# Reviewing a nanobody interface with mini-ribonuclease 3

Target, mini-ribonuclease 3 from Bacillota: MEQNQAPLCDRGQIQMLAYAYMGDALYDAFVRDRLIRRHPGETAHQLHLRAVRVVRCGAQAKTALGILDSLTPQERDIFRRGRNAKSPTVPKNADVGEYRLATGFEALLGYLHLHGNGERLQEILALCEAQGWEDE

Starting nanobody (VHH): EVQLQASGGGLVQAGGSLRLSCAASRSISSFNANGWYRQAPGKQRELVASIYKDGSTKYPDSVKGRFAISRDNAENTVYLQMNSLKPEDTAVYYCNTISSGLDIFWGQGTQVTVSS

Folding the sequences together gives this model.
Amino acid sequence: MEQNQAPLCDRGQIQMLAYAYMGDALYDAFVRDRLIRRHPGETAHQLHLRAVRVVRCGAQAKTALGILDSLTPQERDIFRRGRNAKSPTVPKNADVGEYRLATGFEALLGYLHLHGNGERLQEILALCEAQGWEDE
Amino acid sequence: EVQLQASGGGLVQAGGSLRLSCAASRSISSFNANGWYRQAPGKQRELVASIYKDGSTKYPDSVKGRFAISRDNAENTVYLQMNSLKPEDTAVYYCNTISSGLDIFWGQGTQVTVSS
Repeated sequence: MEQNQAPLCDRGQIQMLAYAYMGDALYDAFVRDRLIRRHPGETAHQLHLRAVRVVRCGAQAKTALGILDSLTPQERDIFRRGRNAKSPTVPKNADVGEYRLATGFEALLGYLHLHGNGERLQEILALCEAQGWEDE
Repeated sequence: EVQLQASGGGLVQAGGSLRLSCAASRSISSFNANGWYRQAPGKQRELVASIYKDGSTKYPDSVKGRFAISRDNAENTVYLQMNSLKPEDTAVYYCNTISSGLDIFWGQGTQVTVSS
């Protein structure tokens, strides 16, 4: 499946937020997959409570910092550009710095996926899990 | 720029404890994160502890419950308390910090050797 929307007006910030849009879904799916396998007897509600602790922007921000050393220069650039993209939709009560780091992280994941770097995406996701999650 | 100096390594018997220190040349209280890493001969460097700006910490399963990272902002120093040490913890230990601008600064390593 290819991203087939015509280029509307290619601005770097818009493209980064689109990558983050995709990355949000990718990470959520990965986390759900891992939590279901680690907790096979739990209900969907119990699994949801665990997942929220892992996918919330504060937790994503910390995860991104923990893998920063493992990123290539290009990957760090994508992360920084995603972090620096100004989003008009920052949730109220969100720490702006954490939200921006989470957006950069999601932009990196979305970028790797949409550019056919699925093997590298899986390596990055494995590193995220290996550093530990706040799911208790 | 930030300069980091790690110290506190040494030889210890299995089951023993060590406390590593990582002194920063300037305030790191506004930095995004500080971490401790280790590298054994012939192996890749691995993260063993992280502490974030808000004071929260993370550990991989291999050291969780045995290692504790902490930070003293007044002294610009990050610590790694290592308890219940095992021969497999033998490695060179490095500290790092990640600035608000996402630059990574590394200290020189300190050797930890755990004899069986």

The site is mostly helical. The target's L65 and L68 offer a hydrophobic patch alongside K62 and D69, while R80 and R83 supply positive charge and the chain ends in an acidic tail, E134 to E136. Initially, the binder's CDR2 meets target K62, and its CDR3 reaches from the leucines to the arginines.

Numbering is sequential along each chain and follows no antibody scheme. All structures and binding changes are computed predictions, not experimental observations.

## G101W + D103T

The predicted consequence of G101W + D103T for complex formation is a large loss. Binder G101 hydrogen-bonds through its backbone to target R80, and D103 forms a salt bridge with the same arginine. W101 only grazes R80 and T103 has no lasting contact, so either replacement could be responsible. The starting design is retained.

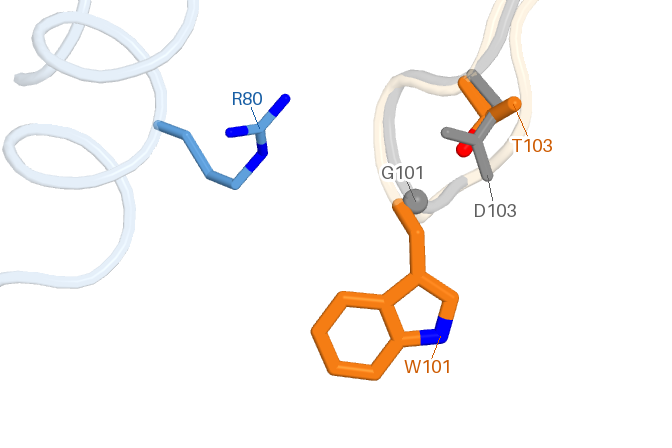
G101W + D103T beside target R80, with old side chains in gray, new ones in orange and the target's residue in blue. Here and below, any dashes link polar atoms that lie close in one sampled model; a bond that most other predictions lack is treated as absent in the text.

## A33R + Y52F + Y59R

With A33R + Y52F + Y59R, the nanobody is predicted to bind better than the starting design. Binder A33 hardly reaches the target, whereas R33 lies against L65 and G66 and pairs with D69. Binder R59 gains a salt bridge to target E136. F52 preserves the tyrosine's packing against target K62 and L65 but loses its hydrogen bond to the K62 backbone.

Elsewhere, binder Y37 and L47 gain contacts with target D69 and Q131 respectively, while K58 loses its hydrogen bonds. The new charge pairs may outweigh those losses. All three replacements carry forward.

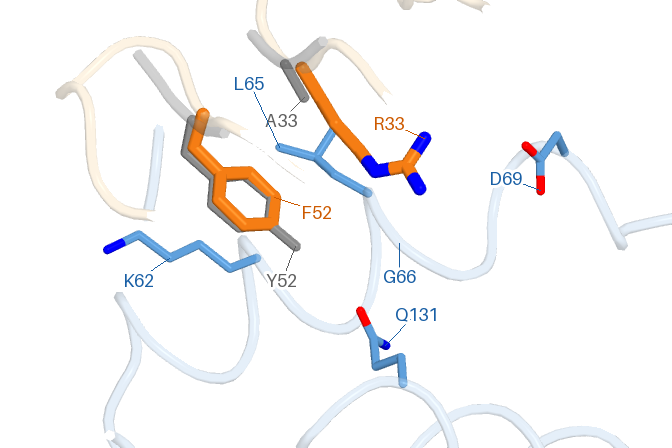
Y52F and A33R with target K62, L65, G66, D69 and Q131.

## R33S + I104Q

As a result of R33S + I104Q, predicted affinity increases. Binder S33 gives up the salt bridge to target D69, and Q104 keeps the isoleucine's contact with target L68 but not with D69 or R76. Binder Y37 and N96 also release D69.

In exchange, framework R45 pairs with target D69, P60 meets target Q131, and the S100 backbone bonds to target R83. The benefit may come from this rearrangement, since the replaced positions themselves lose contacts. This becomes the best design so far.

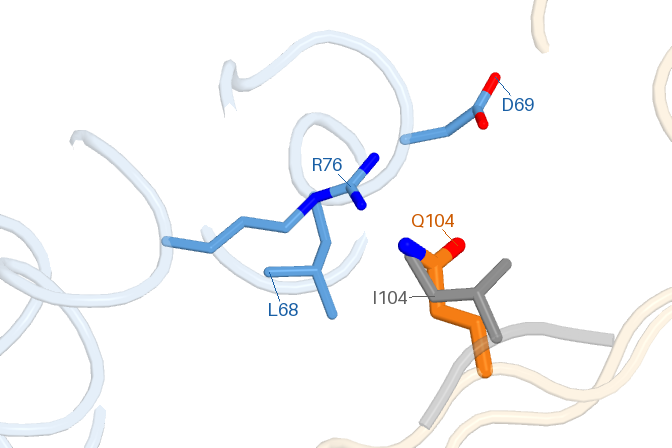
I104Q with target L68, D69 and R76.

## R59V + L102K

The binder carrying R59V + L102K is predicted to fall far short of the best design so far, and it cannot be placed reliably on the target. Beforehand, binder R59 only brushes target Q131 and G132, while L102 nestles among target F79, R80, R83 and L101. Putting a positive lysine beside two arginines is the likelier problem. Neither replacement is kept.

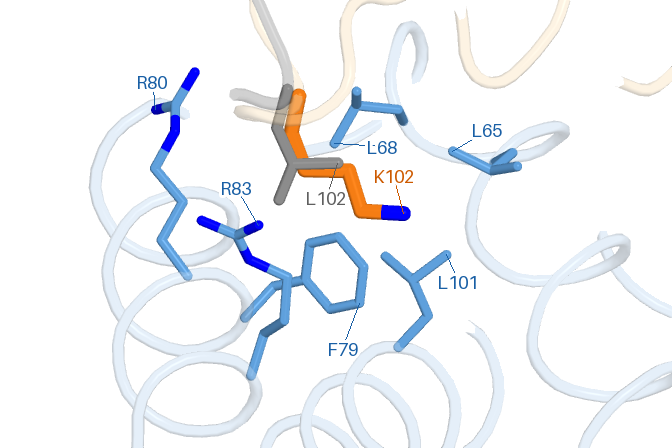
L102K laid onto the earlier design's pose, with target L65, L68, F79, R80, R83 and L101.

## F52M + G101P

F52M + G101P brings a large computed loss in complex formation, with no dependable bound structure. Methionine removes the flat ring that rests on target K62 and L65. Proline restricts the CDR3 backbone near target R80, where glycine makes little contact but may allow a useful turn. Either could matter, and both are dropped.

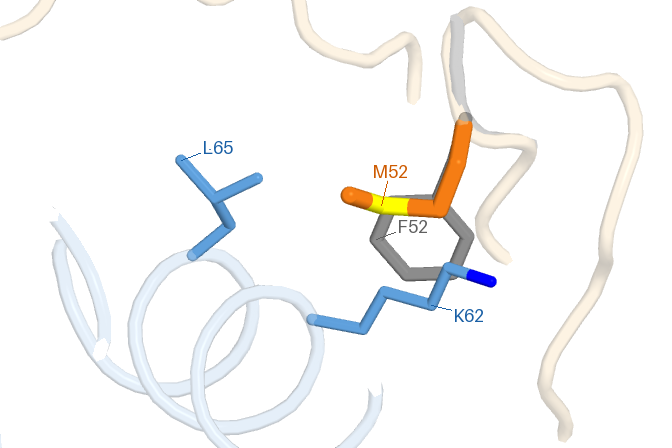
F52M superimposed on the earlier pose, beside target K62 and L65.

## D54Q + S56Y + D103E

As for D54Q + S56Y + D103E, the design is expected to bind far worse, and its placement is uncertain. In the best design so far, binder D54 and S56 hold target K62 through a salt bridge and a hydrogen bond, and D103 pairs with target R80. Removing a charge, adding a bulky ring and lengthening an acid could disturb both areas. None carries forward.

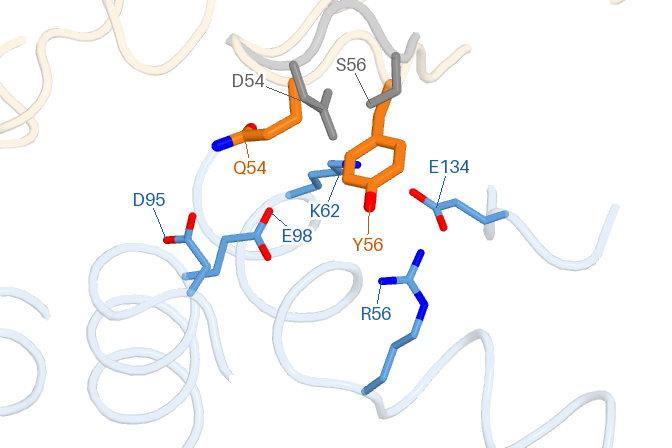
S56Y and D54Q laid onto the earlier pose, with target R56, K62, D95, E98 and E134.

## F52E + D54Y

With F52E + D54Y, modelled affinity drops sharply and no convincing complex emerges. E52 would put a charge against target L65, while Y54 cannot form the salt bridge to target K62. Any relief of repulsion between binder D54 and target E98 appears insufficient. The pair is discarded.

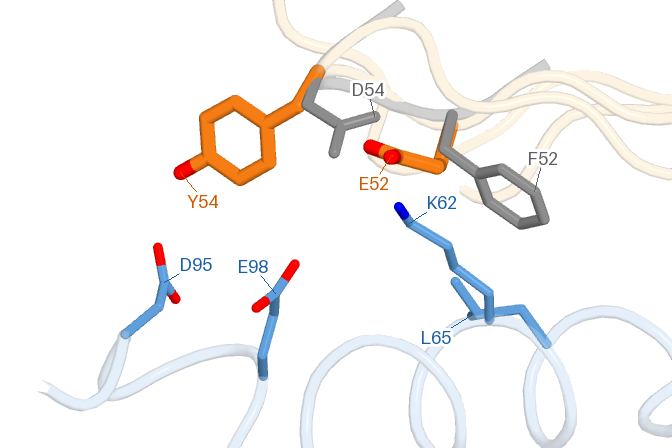
D54Y and F52E overlaid on the earlier pose, with target K62, L65, D95 and E98.

## D54G + D103A

The D54G + D103A design greatly underperforms the best design so far in predicted binding, and its bound position is unresolved. It removes the acids that pair with target K62 and R80. Because both new residues are smaller, lost charge pairing is a more plausible cause than crowding. Both aspartates stay.

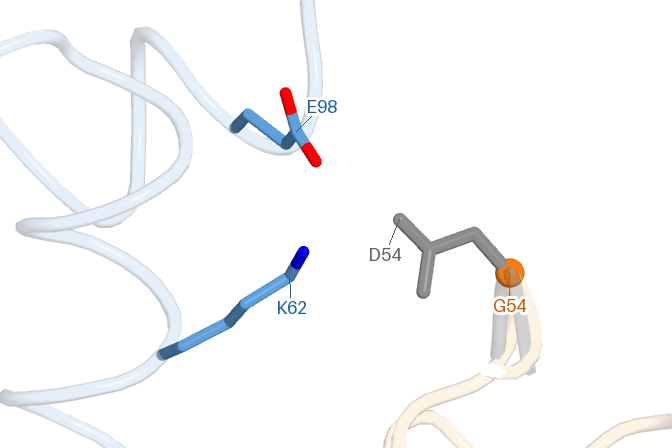
D54G placed on the earlier pose, near target K62 and E98.

## S56Y + I98W

For S56Y + I98W, the predicted effect on binding is a large loss, with no trustworthy pose. Binder S56 hydrogen-bonds to target K62, and I98 fits against target L65 and L68. Large aromatic side chains may overfill either space. The design is set aside.

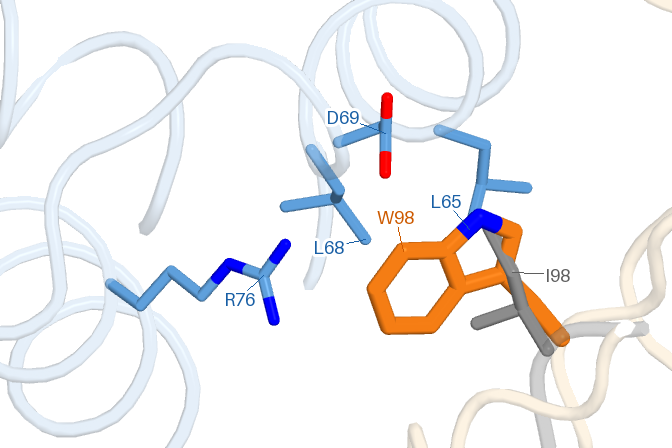
I98W with target L65, L68, D69 and R76.

## L102F + D103N

With L102F + D103N, the nanobody ends up binding worse in the prediction. Binder F102 retains target R83 and L101 and reaches L65, but loses F79 and R80, including the backbone hydrogen bond. N103 loses the salt bridge to target R80, and binder S100 no longer bonds to R83. The loop seems to sit less well against the arginines, and neither replacement is kept.

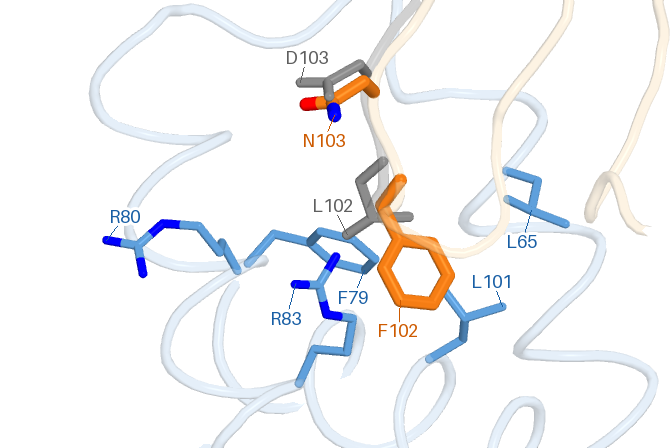
L102F + D103N with target L65, F79, R80, R83 and L101.

## K58D + L102Q

As a result of K58D + L102Q, computed affinity falls steeply, leaving no reliable pose. Binder K58 hydrogen-bonds to target Q131 and the G132 backbone; aspartate is shorter and may be repelled by the acidic tail. Q102 would bring a polar amide into the leucine's place beside target F79. Both are dropped.

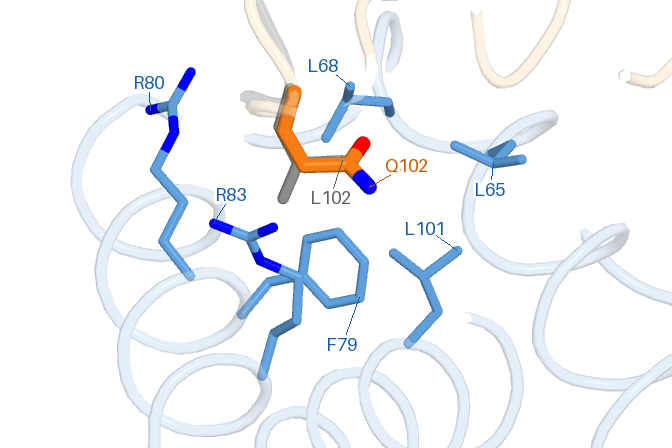
L102Q laid onto the earlier pose, with target L65, L68, F79, R80, R83 and L101.

## K58F + D103S

Carrying K58F + D103S, the binder trails the best design so far in predicted binding. F58 leans on target K62 and E134 but lacks the lysine's hydrogen bonds, and S103 makes no persistent contact in place of the salt bridge to target R80. The new packing apparently does not repay these polar losses, and the pair is not retained.

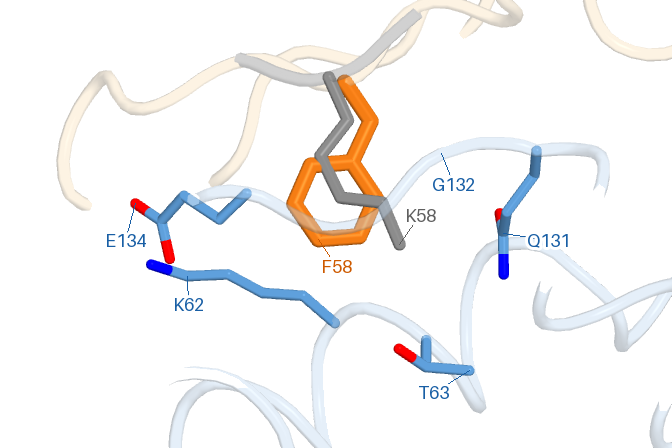
K58F with target K62, T63, Q131, G132 and E134.

## S33T + D54N + D103E

The computed result of S33T + D54N + D103E is a large loss of binding, without a well-defined complex. Though conservative, these replacements add bulk near target L65, neutralize the partner of target K62 and lengthen the partner of target R80. The lost charge fits the other results at binder position 54, but its effect is not isolated. None is kept.

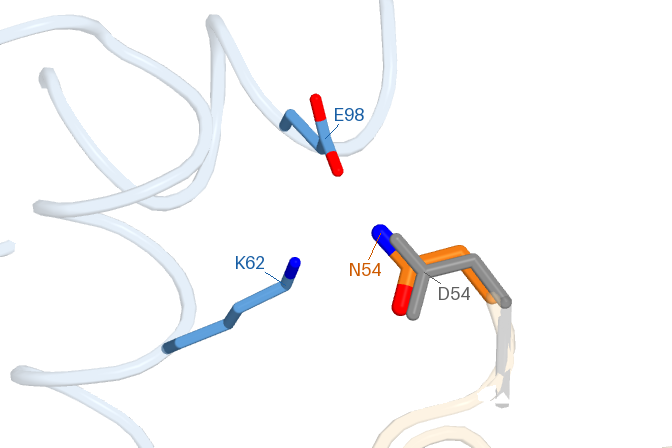
D54N superimposed on the earlier pose, with target K62 and E98.

## N32D + L102K

As for N32D + L102K, the design is predicted to bind far worse. Binder D32 touches target L65 just as asparagine does. K102, however, loses the leucine's packing and backbone hydrogen bond, and merely skims target L68 and R83. This again suggests that lysine suits this basic surface poorly. The design is discarded.

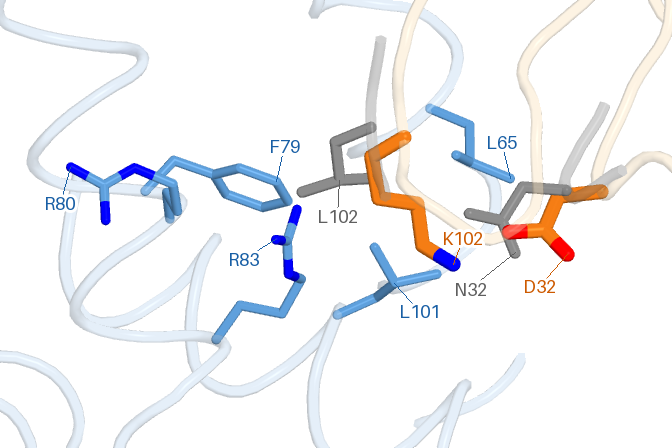
L102K and N32D with target L65, F79, R80, R83 and L101.

## S56N + I98M

Following S56N + I98M, expected affinity decreases. Binder N56 trades the hydrogen bond to target K62 for contact with D135. M98 still covers target L65 and L68, but binder Q104 loses L68. Either the missing bond or altered packing at the leucines could explain the result. Neither replacement carries forward.

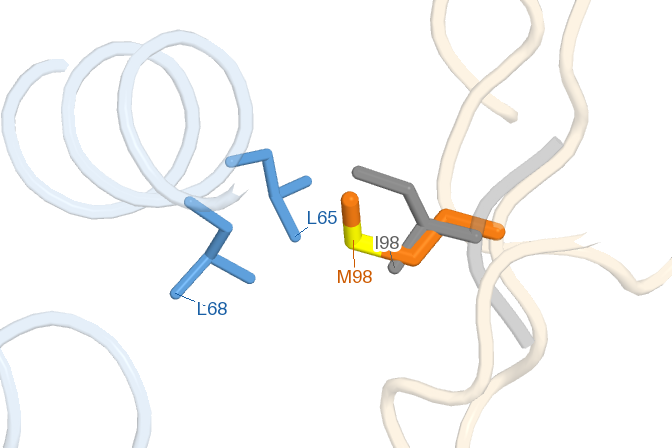
I98M against target L65 and L68.

## N32D + K58R

The binder carrying N32D + K58R outperforms the best design so far in predicted binding. D32 keeps the contact with target L65. R58 exchanges the lysine's bonds to target Q131 and G132 for hydrogen bonds to T63 and the backbones of A59 and W133. It also forms a salt bridge with target D135 and lies against K62, W133 and E134.

Nearby, binder T57 pairs backbone to backbone with target E136, and S56 meets D135. Against this, binder D54 now sits near the like charge of target D135, and L102 loses target L101. Arginine's broad, hydrogen-donating guanidinium group probably drives the gain, though D32 may contribute. Both are kept.

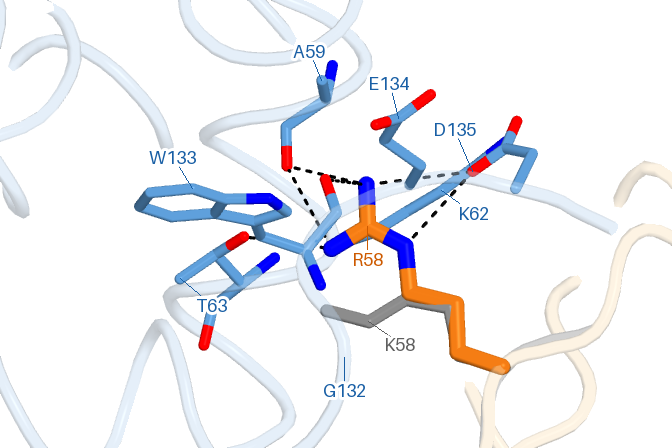
K58R with target A59, K62, T63 and G132 through D135.

## The resulting design

The best design overall carries N32D + A33S + Y52F + K58R + Y59R + I104Q. It is predicted to bind far better than the start, with a confidently modelled interface.

Final sequence: EVQLQASGGGLVQAGGSLRLSCAASRSISSFDSNGWYRQAPGKQRELVASIFKDGSTRRPDSVKGRFAISRDNAENTVYLQMNSLKPEDTAVYYCNTISSGLDQFWGQGTQVTVSS

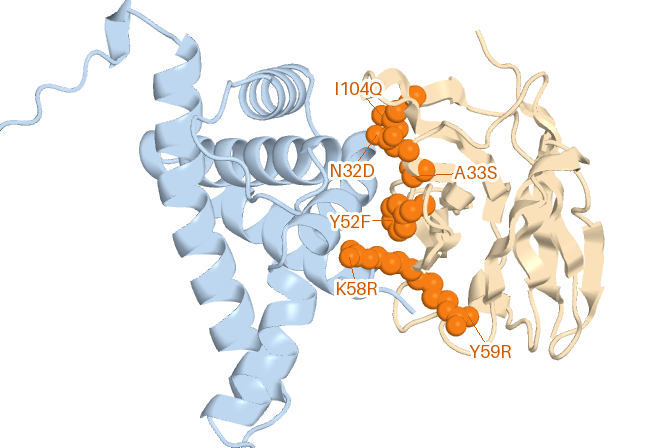
The whole final complex, with the target in pale blue, the binder in pale orange and side chains that differ from the start as orange spheres.

## What this target wants from a binder

Because the replacements come in groups, preferences at single positions are inferences. The predictions favor a well-fitted hydrophobic centre: an aromatic ring at binder position 52 against target K62 and L65, isoleucine at 98 on target L65 and L68, and leucine at 102 among target F79, R80 and R83.

Around it, they favor complementary polar groups. Binder D54 and a small S56 hold target K62, R58 and R59 engage the acidic tail, and framework R45 pairs with target D69, which binder Y37, Q104 and W106 also touch. Binder G101 and D103 look worth keeping, since every design replacing either fares worse, although the D103 salt bridge to target R80 is not among the final contacts.

The predictions disfavor designs that remove the acid at binder position 54, enlarge 56 or 98, put an acid at 52 or 58, or place a polar or positive side chain at 102.